# Mutations in a minibinder against a Lysobacter pyrophosphokinase

The target is 2-amino-4-hydroxy-6-hydroxymethyldihydropteridine pyrophosphokinase from an unclassified Lysobacter.

Target sequence: MQDVYVGFGGNLGDVAATFDAALSELLAESDARFISGSFLYRSPPWGGVAQPDYLNAVVHLQSARSAQSLLQLMLSIEKRHGRDRNTEVRWGARTLDLDLLLYGDSEIDEDHLQVPHPRVLARAFVVIPLLDIADSQLRVNGVTLRDAAETHSGAIIEKLPRQIQPESKHEADSTT

Starting binder sequence: MTKEEKMVALLKKVEPEFKEKAKGKLVAEAHKEMKKLFDKYGPEYGVENFDDFDDFLEDEGFH

All structures and changes in binding described here are computationally predicted, not measured.

## Round 1: lysine 25 to tryptophan, aspartate 55 to tryptophan

Tryptophan replaces the binder's Lys25, in a loop, and Asp55, in helix 3. The starting design, the first parent, has no reliable placement on the target, so neither residue has assignable contacts. The calculation disfavors the pair. The variant also lacks a reliable placement, leaving no contacts to explain the result.

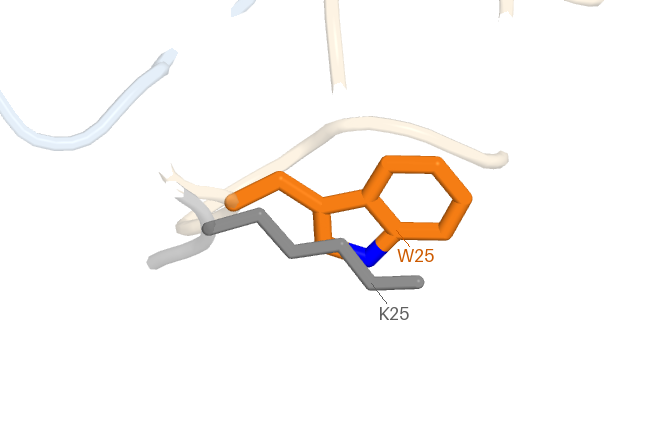
Lysine 25 to tryptophan, with the old side chain gray and the new one orange; target residues, blue in other close-ups, are too distant to appear. In every panel, a dashed line is a polar contact in that particular model; some don't hold up in repeat predictions, and the text doesn't count them.

## Round 2: glutamate 60 to methionine, glycine 61 to phenylalanine

Glu60 and Gly61, at the end of helix 3 in the same unplaced parent, both become hydrophobic. The variant is strongly favored and becomes the parent.

A defined interface appears, with binder Met60 against target Arg119 and Ala122, and binder Phe61 against target Trp46. The added nonpolar surface probably anchors the helix, although neither mutation can be credited alone.

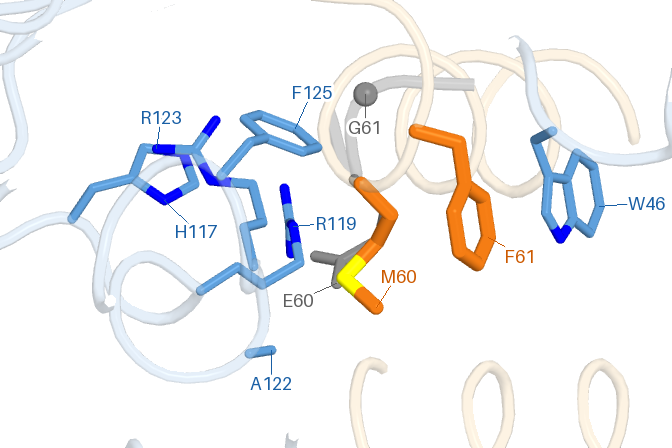
Glutamate 60 to methionine and glycine 61 to phenylalanine, with target Trp46, Arg119, Ala122 and Arg123.

## Round 3: valine 27 to tryptophan, phenylalanine 61 to leucine, histidine 63 to leucine

In the parent, Val27 of helix 2 contacts target Trp91, Phe61 meets target Trp46, and the terminal His63 lies against target Asp97 and Phe125. The combination is strongly disfavored, and the binder can no longer be placed reliably. Crowding at position 27 or the loss of the rings at 61 and 63 could be responsible.

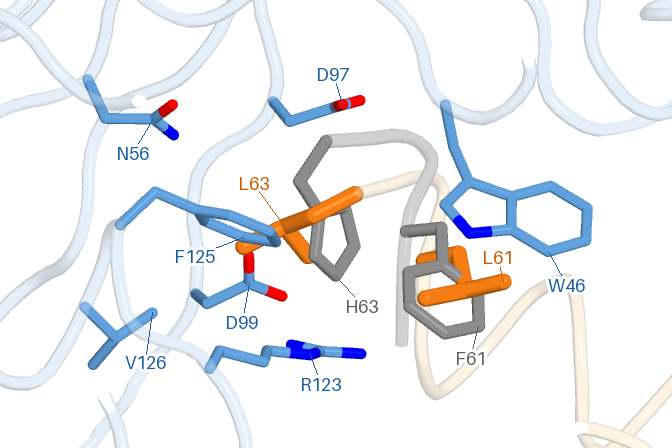
Histidine 63 to leucine and phenylalanine 61 to leucine, with target Trp46, Asp97 and Phe125.

## Round 4: methionine 60 to valine, phenylalanine 62 to leucine

Binder Met60 rests on target Arg119 and Ala122, while Phe62, in the binder's terminal loop, contacts target Trp46 and Trp91. The calculation weighs heavily against shrinking both.

Val60 only grazes target Arg119 and Arg123, and Leu62 keeps target Trp91 but loses Trp46. The smaller side chains seem to lack the necessary reach.

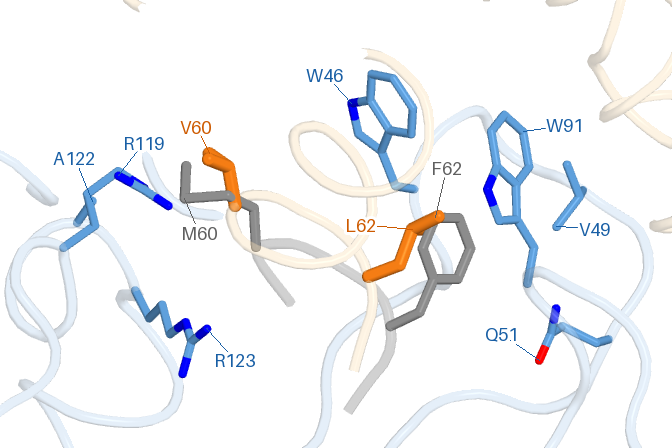
Phenylalanine 62 to leucine and methionine 60 to valine, with target Trp46, Trp91, Arg119 and Ala122.

## Round 5: lysine 23 to histidine, histidine 31 to isoleucine

The binder's loop residue Lys23 brushes target Gly47 and Gly48, and its His31, in helix 2, lies against target Arg90 and Trp91. This pair is disfavored.

His23 remains peripheral, but Ile31 contacts only target Trp91, and binder Asp54 also loses its packing against target Arg90. Poorer coverage of that arginine is a likely cost.

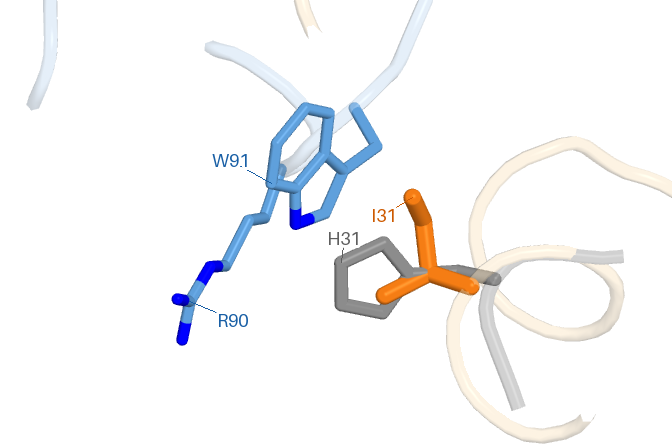
Histidine 31 to isoleucine, with target Arg90 and Trp91.

## Round 6: glutamate 4 to arginine, phenylalanine 18 to glutamine

Both mutations fall in binder helix 1, where Glu4 forms a salt bridge with target Arg119 and Phe18 contacts target Trp46 and Trp91. The calculation strongly disfavors them and finds no dependable binding arrangement. Arg4 may repel the target arginine, while Gln18 offers a polar amide where an aromatic ring met the tryptophans.

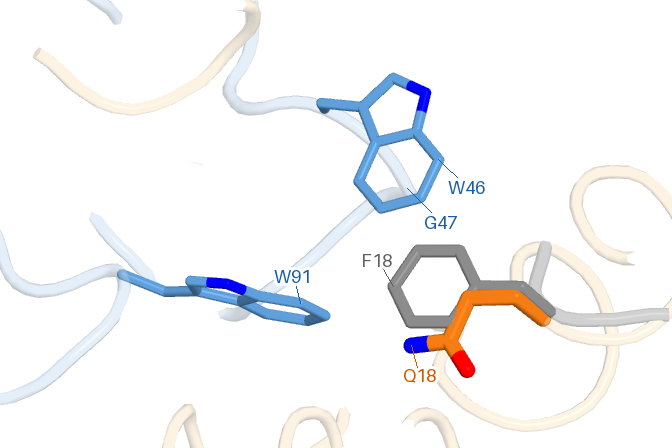
Phenylalanine 18 to glutamine, with target Trp46, Gly47 and Trp91.

## Round 7: methionine 34 to aspartate, phenylalanine 62 to tyrosine

Binder Met34, in helix 2, and Phe62 each touch target Trp46 and Trp91. Their replacement is strongly disfavored, and the binder's position becomes uncertain. A carboxylate in this nonpolar cluster is probably costly to desolvate, though the tyrosine hydroxyl may also interfere.

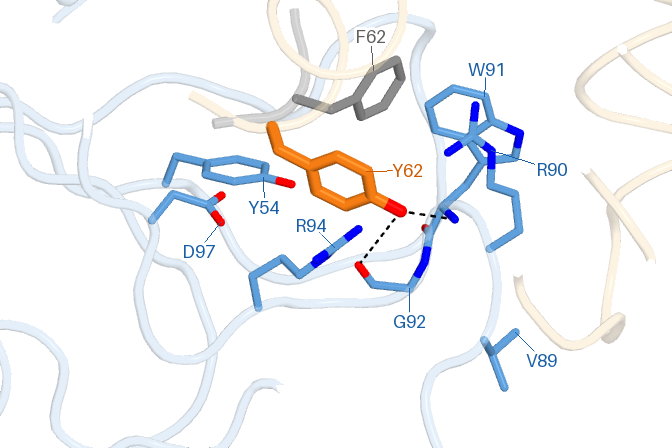
Phenylalanine 62 to tyrosine, with target Tyr54, Trp91, Arg94 and Asp97.

## Round 8: alanine 22 to tyrosine, aspartate 59 to tyrosine

Ala22, in binder helix 1, skims target Gly47, Gly48 and Val49. Asp59, in binder helix 3, forms salt bridges with target Arg119 and Arg123. The two tyrosines are strongly disfavored, and no reliable complex emerges. Tyr59 removes a charge suited to the arginines, and Tyr22 may be too bulky beside the target loop.

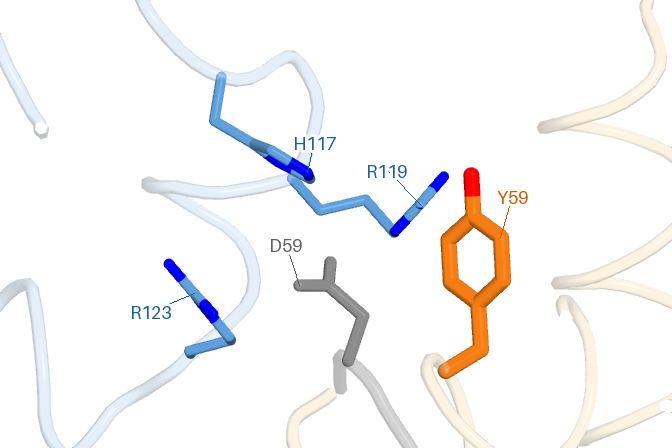
Aspartate 59 to tyrosine, with the variant superimposed on the parent's pose beside target His117, Arg119 and Arg123.

## Round 9: alanine 22 to glycine, aspartate 59 to glutamate

The same binder positions, beside the target's glycine-containing loop and its arginine pair, now receive a smaller residue and a longer acid. The calculation has essentially no preference, so the parent stays.

Gly22 keeps the light loop contacts. Glu59 retains the salt bridge to target Arg119 and the backbone hydrogen bond to target Arg123, but exchanges the Arg123 salt bridge for a hydrogen bond to target His117. Set against round 8, this suggests that a small residue at 22 together with an acid at 59 suits the site.

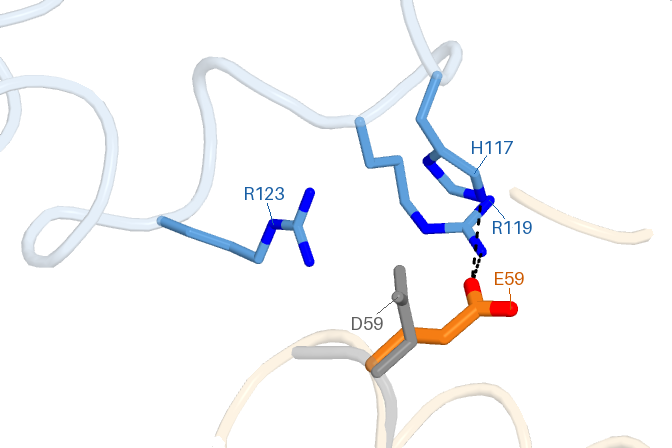
Aspartate 59 to glutamate, with target His117, Arg119 and Arg123.

## Round 10: histidine 31 to glutamine, phenylalanine 61 to histidine, histidine 63 to glutamine

In the parent, His31 contacts target Arg90 and Trp91, Phe61 target Trp46, and His63 target Asp97 and Phe125. The variant is disfavored.

Gln31 stays on target Trp91 and hydrogen-bonds to the backbone of target Arg90, and His61 still meets target Trp46, but Gln63 makes only glancing contacts. A looser terminus or the more polar ring at 61 may account for the decline.

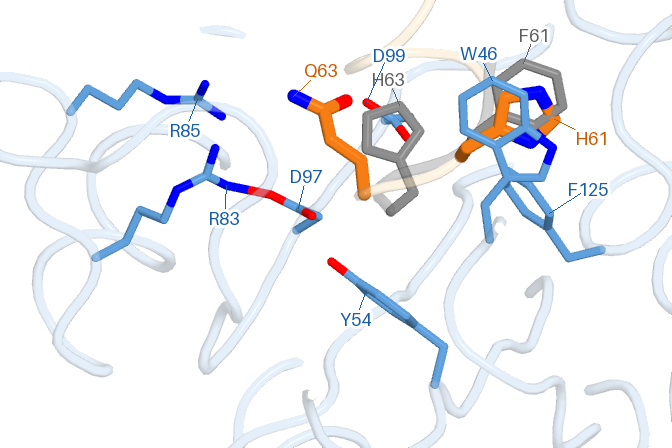
Histidine 63 to glutamine and phenylalanine 61 to histidine, with target Trp46, Tyr54, Asp97 and Phe125.

## Round 11: methionine 34 to phenylalanine, phenylalanine 62 to asparagine

Binder Met34 and Phe62, both against target Trp46 and Trp91, become aromatic and polar respectively. The calculation disfavors the exchange.

Phe34 keeps both tryptophans, whereas Asn62 leaves target Trp91, hydrogen-bonds to the backbone of target Trp46 and touches target Tyr54. Binder Gly24 and Lys25 also lose their backbone hydrogen bonds to target Gly48 and Ala50. Packing gained elsewhere apparently fails to compensate.

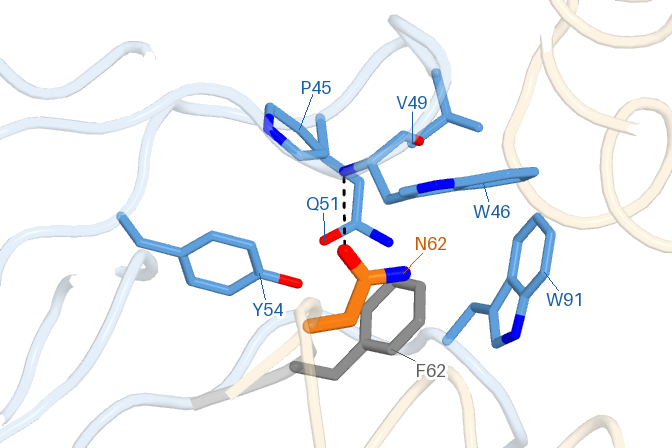
Phenylalanine 62 to asparagine, with target Trp46, Tyr54 and Trp91.

## Round 12: phenylalanine 18 to leucine, aspartate 55 to tyrosine, phenylalanine 56 to isoleucine

Binder Phe18 contacts target Trp46 and Trp91. In binder helix 3, Asp55 pairs with target Arg90 and Phe56 lies against target Arg119. The triple mutation is strongly disfavored and leaves the binder without a dependable placement. It removes aromatic surface and a complementary charge together, and either loss could matter.

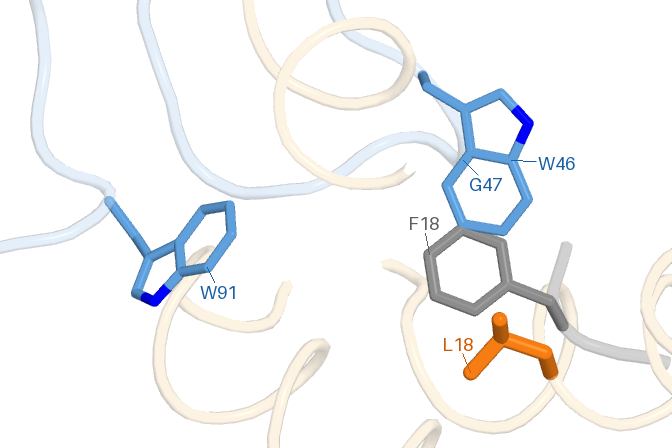
Phenylalanine 18 to leucine, with target Trp46, Gly47 and Trp91.

## Round 13: lysine 12 to glutamate, phenylalanine 18 to tryptophan, leucine 26 to proline

In binder helix 1, Lys12 has no persistent target contact and Phe18 meets target Trp46 and Trp91. The binder's loop residue Leu26 grazes target Ala50. The calculation favors this variant, and all three mutations pass into the parent.

Trp18 keeps both tryptophans and extends to target Gly47 and Val49, while Glu12 and Pro26 add no contacts. Binder Lys19 reaches target Gly47 and binder His63 hydrogen-bonds to target Asp99, although binder Met34 loses target Trp46. The larger ring is a plausible source of the gain, but its effect is not isolated.

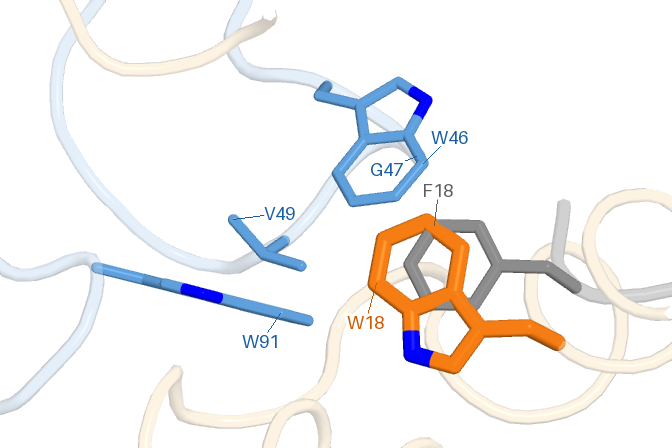
Phenylalanine 18 to tryptophan, with target Trp46, Gly47, Val49 and Trp91.

## Round 14: glutamate 15 to alanine, leucine 57 to phenylalanine, phenylalanine 61 to tryptophan

All three binder residues touch target Trp46. Glu15, in helix 1, also hydrogen-bonds to it, and Leu57, in helix 3, also contacts target Trp91. The set is strongly disfavored.

Ala15 makes no lasting contact, Phe57 keeps both tryptophans, and Trp61 spreads to target Val49 and Trp91, the very residues that binder Trp18 loses. The enlarged rings may therefore compete with Trp18 for space, compounding the lost hydrogen bond.

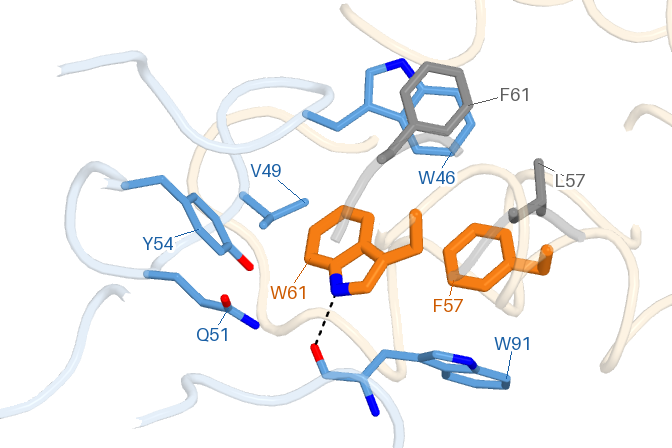
Phenylalanine 61 to tryptophan and leucine 57 to phenylalanine, with target Trp46, Val49 and Trp91.

## Round 15: alanine 28 to glutamate, phenylalanine 50 to tryptophan

Neither Ala28, in binder helix 2, nor Phe50, in binder helix 3, touches the target consistently. The pair is favored by the calculation and is carried forward in the new parent.

Glu28 lies against target Val89, while binder Trp50 remains off the interface. Binder Asp59 gains a salt bridge to target Arg123, one also seen in the round 2 design. The benefit could come from these contacts or from Trp50 altering the binder's own packing.

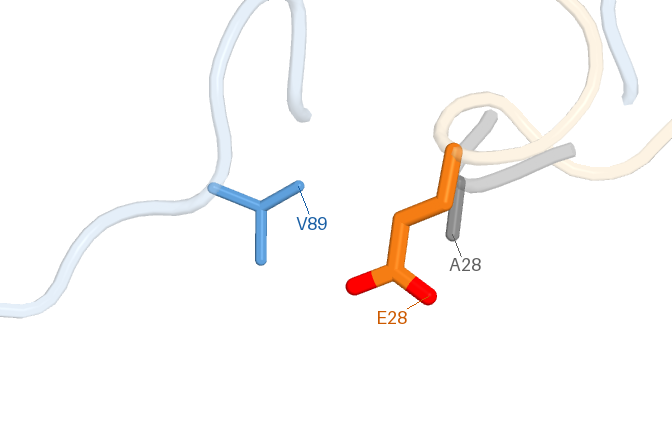
Alanine 28 to glutamate, with target Val89.

## Round 16: tryptophan 18 to phenylalanine, phenylalanine 61 to isoleucine, histidine 63 to glutamine

Binder Trp18 spans target Trp46, Gly47, Val49 and Trp91, and binder Phe61 meets the same Trp46. This parent's His63 hydrogen-bonds to target Gly10, backbone to backbone, and to target Asn56, and rests on target Phe125. The calculation strongly disfavors the variant.

Phe18 and Ile61 keep their partners, but Gln63 retains only target Phe125. Binder Glu15 loses its hydrogen bond to target Trp46, and binder Leu57 its packing there. The damage thus seems spread between the terminus and the tryptophan cluster.

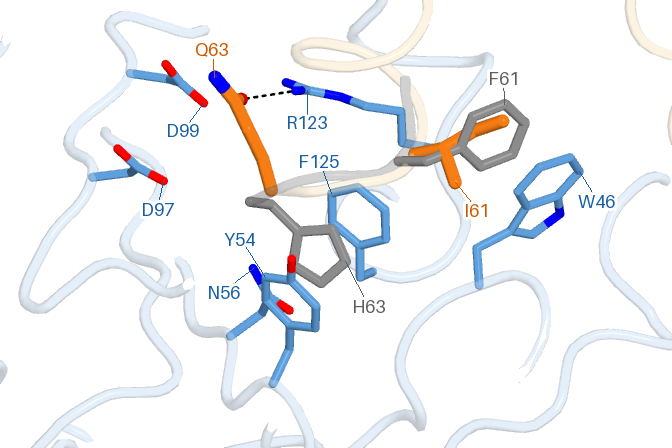
Histidine 63 to glutamine and phenylalanine 61 to isoleucine, with target Trp46, Asn56 and Phe125.

## Round 17: tryptophan 18 to valine, valine 27 to leucine

Binder Trp18, which links target Trp46, Gly47, Val49 and Trp91, shrinks, while binder Val27, against target Trp91, grows. The result is disfavored by a wide margin.

Val18 reaches only target Trp46, and Leu27 gains no partner. Binder Leu11, Glu28 and Ala30 lose contacts as well, suggesting that the altered side-chain volumes disturb the wider fit.

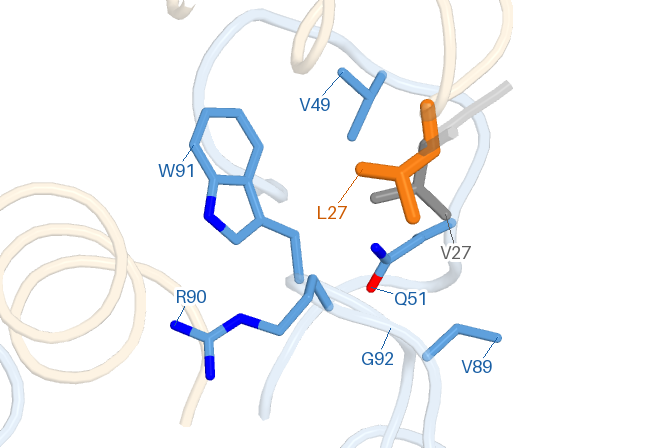
Valine 27 to leucine, with target Val49, Gln51, Val89 and Trp91.

## Round 18: aspartate 54 to glutamate, glutamate 58 to glycine

In binder helix 3, Asp54 forms a salt bridge with target Arg90, and Glu58 with target Arg90 and Arg94. Both also hydrogen-bond to target Trp91. The calculation disfavors the mutations.

Glu54 preserves its salt bridge, but Gly58 merely brushes target Trp91, which binder Trp18 no longer contacts. Losing the acid at 58 is the likelier cost, and glycine may also destabilize the helix.

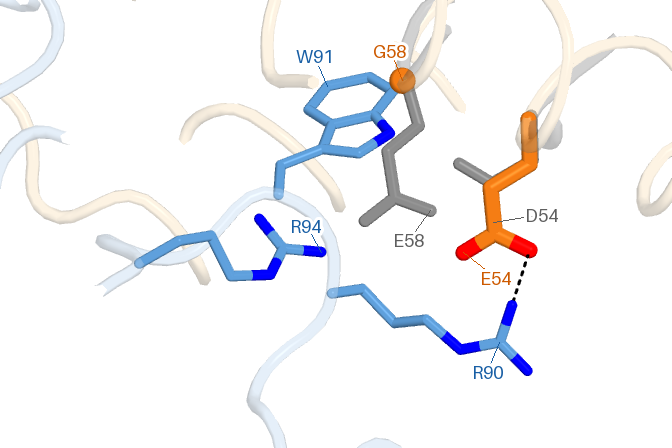
Aspartate 54 to glutamate and glutamate 58 to glycine, with target Arg90, Trp91 and Arg94.

## Round 19: leucine 11 to methionine, aspartate 59 to valine, phenylalanine 61 to aspartate

Binder Leu11, in helix 1, and Phe61 contact target Trp46, while binder Asp59 engages target His117, Arg119 and Arg123. This combination is disfavored.

Met11 and Asp61 still touch target Trp46, but Val59 keeps only its backbone hydrogen bond to target Arg123. Binder Glu4 and Phe56 also disengage from target Arg119. Lost charge pairing and an acid placed against the tryptophan probably both contribute.

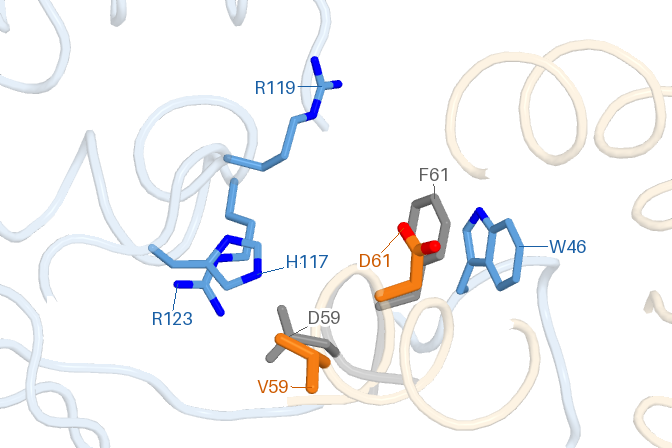
Aspartate 59 to valine and phenylalanine 61 to aspartate, with target Trp46, His117, Arg119 and Arg123.

## The resulting design

The best design is the round 15 variant, which the calculation strongly favors over the start. It carries glutamate 60 to methionine and glycine 61 to phenylalanine from round 2; lysine 12 to glutamate, phenylalanine 18 to tryptophan and leucine 26 to proline from round 13; and alanine 28 to glutamate and phenylalanine 50 to tryptophan from round 15.

Final binder sequence: MTKEEKMVALLEKVEPEWKEKAKGKPVEEAHKEMKKLFDKYGPEYGVENWDDFDDFLEDMFFH

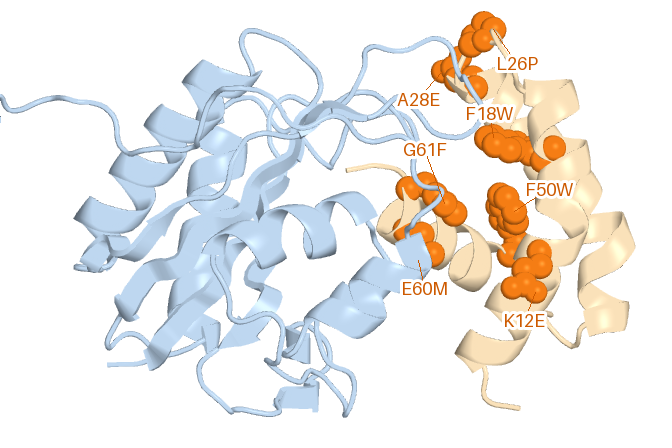
The final complex, with the target pale blue, the binder pale orange and side chains that differ from the start as orange spheres.

## What the target wants from a binder

The predictions favor a largely nonpolar enclosure for the target's loop residues Trp46 and Trp91. The binder supplies aromatic rings at 18, 61 and 62, supported by Leu11, Val27, Met34 and Leu57. Around these, binder Glu15 hydrogen-bonds to target Trp46, binder His31 covers target Arg90 and Trp91, and the binder backbone at 24 and 25 pairs with target Gly48 and Ala50.

They also favor acids facing the target's arginines: binder positions 54, 55 and 58 toward target Arg90 and Arg94, and positions 4 and 59 toward the target's Arg119 and Arg123 patch. A long hydrophobic side chain at binder position 60 and histidine at 63 extend the modelled interface to target Ala122 and Phe125.

Because every round combines mutations, preferences at single positions remain inferences. The calculation generally disfavors combinations that remove these acids, replace the terminal histidine, or put smaller or polar residues into the aromatic cluster. Extra bulk is no general remedy: tryptophan at 18 belongs to a favored variant, but the variants that introduce large rings at binder positions 22, 27 or 57, or tryptophan at 61, are all strongly disfavored.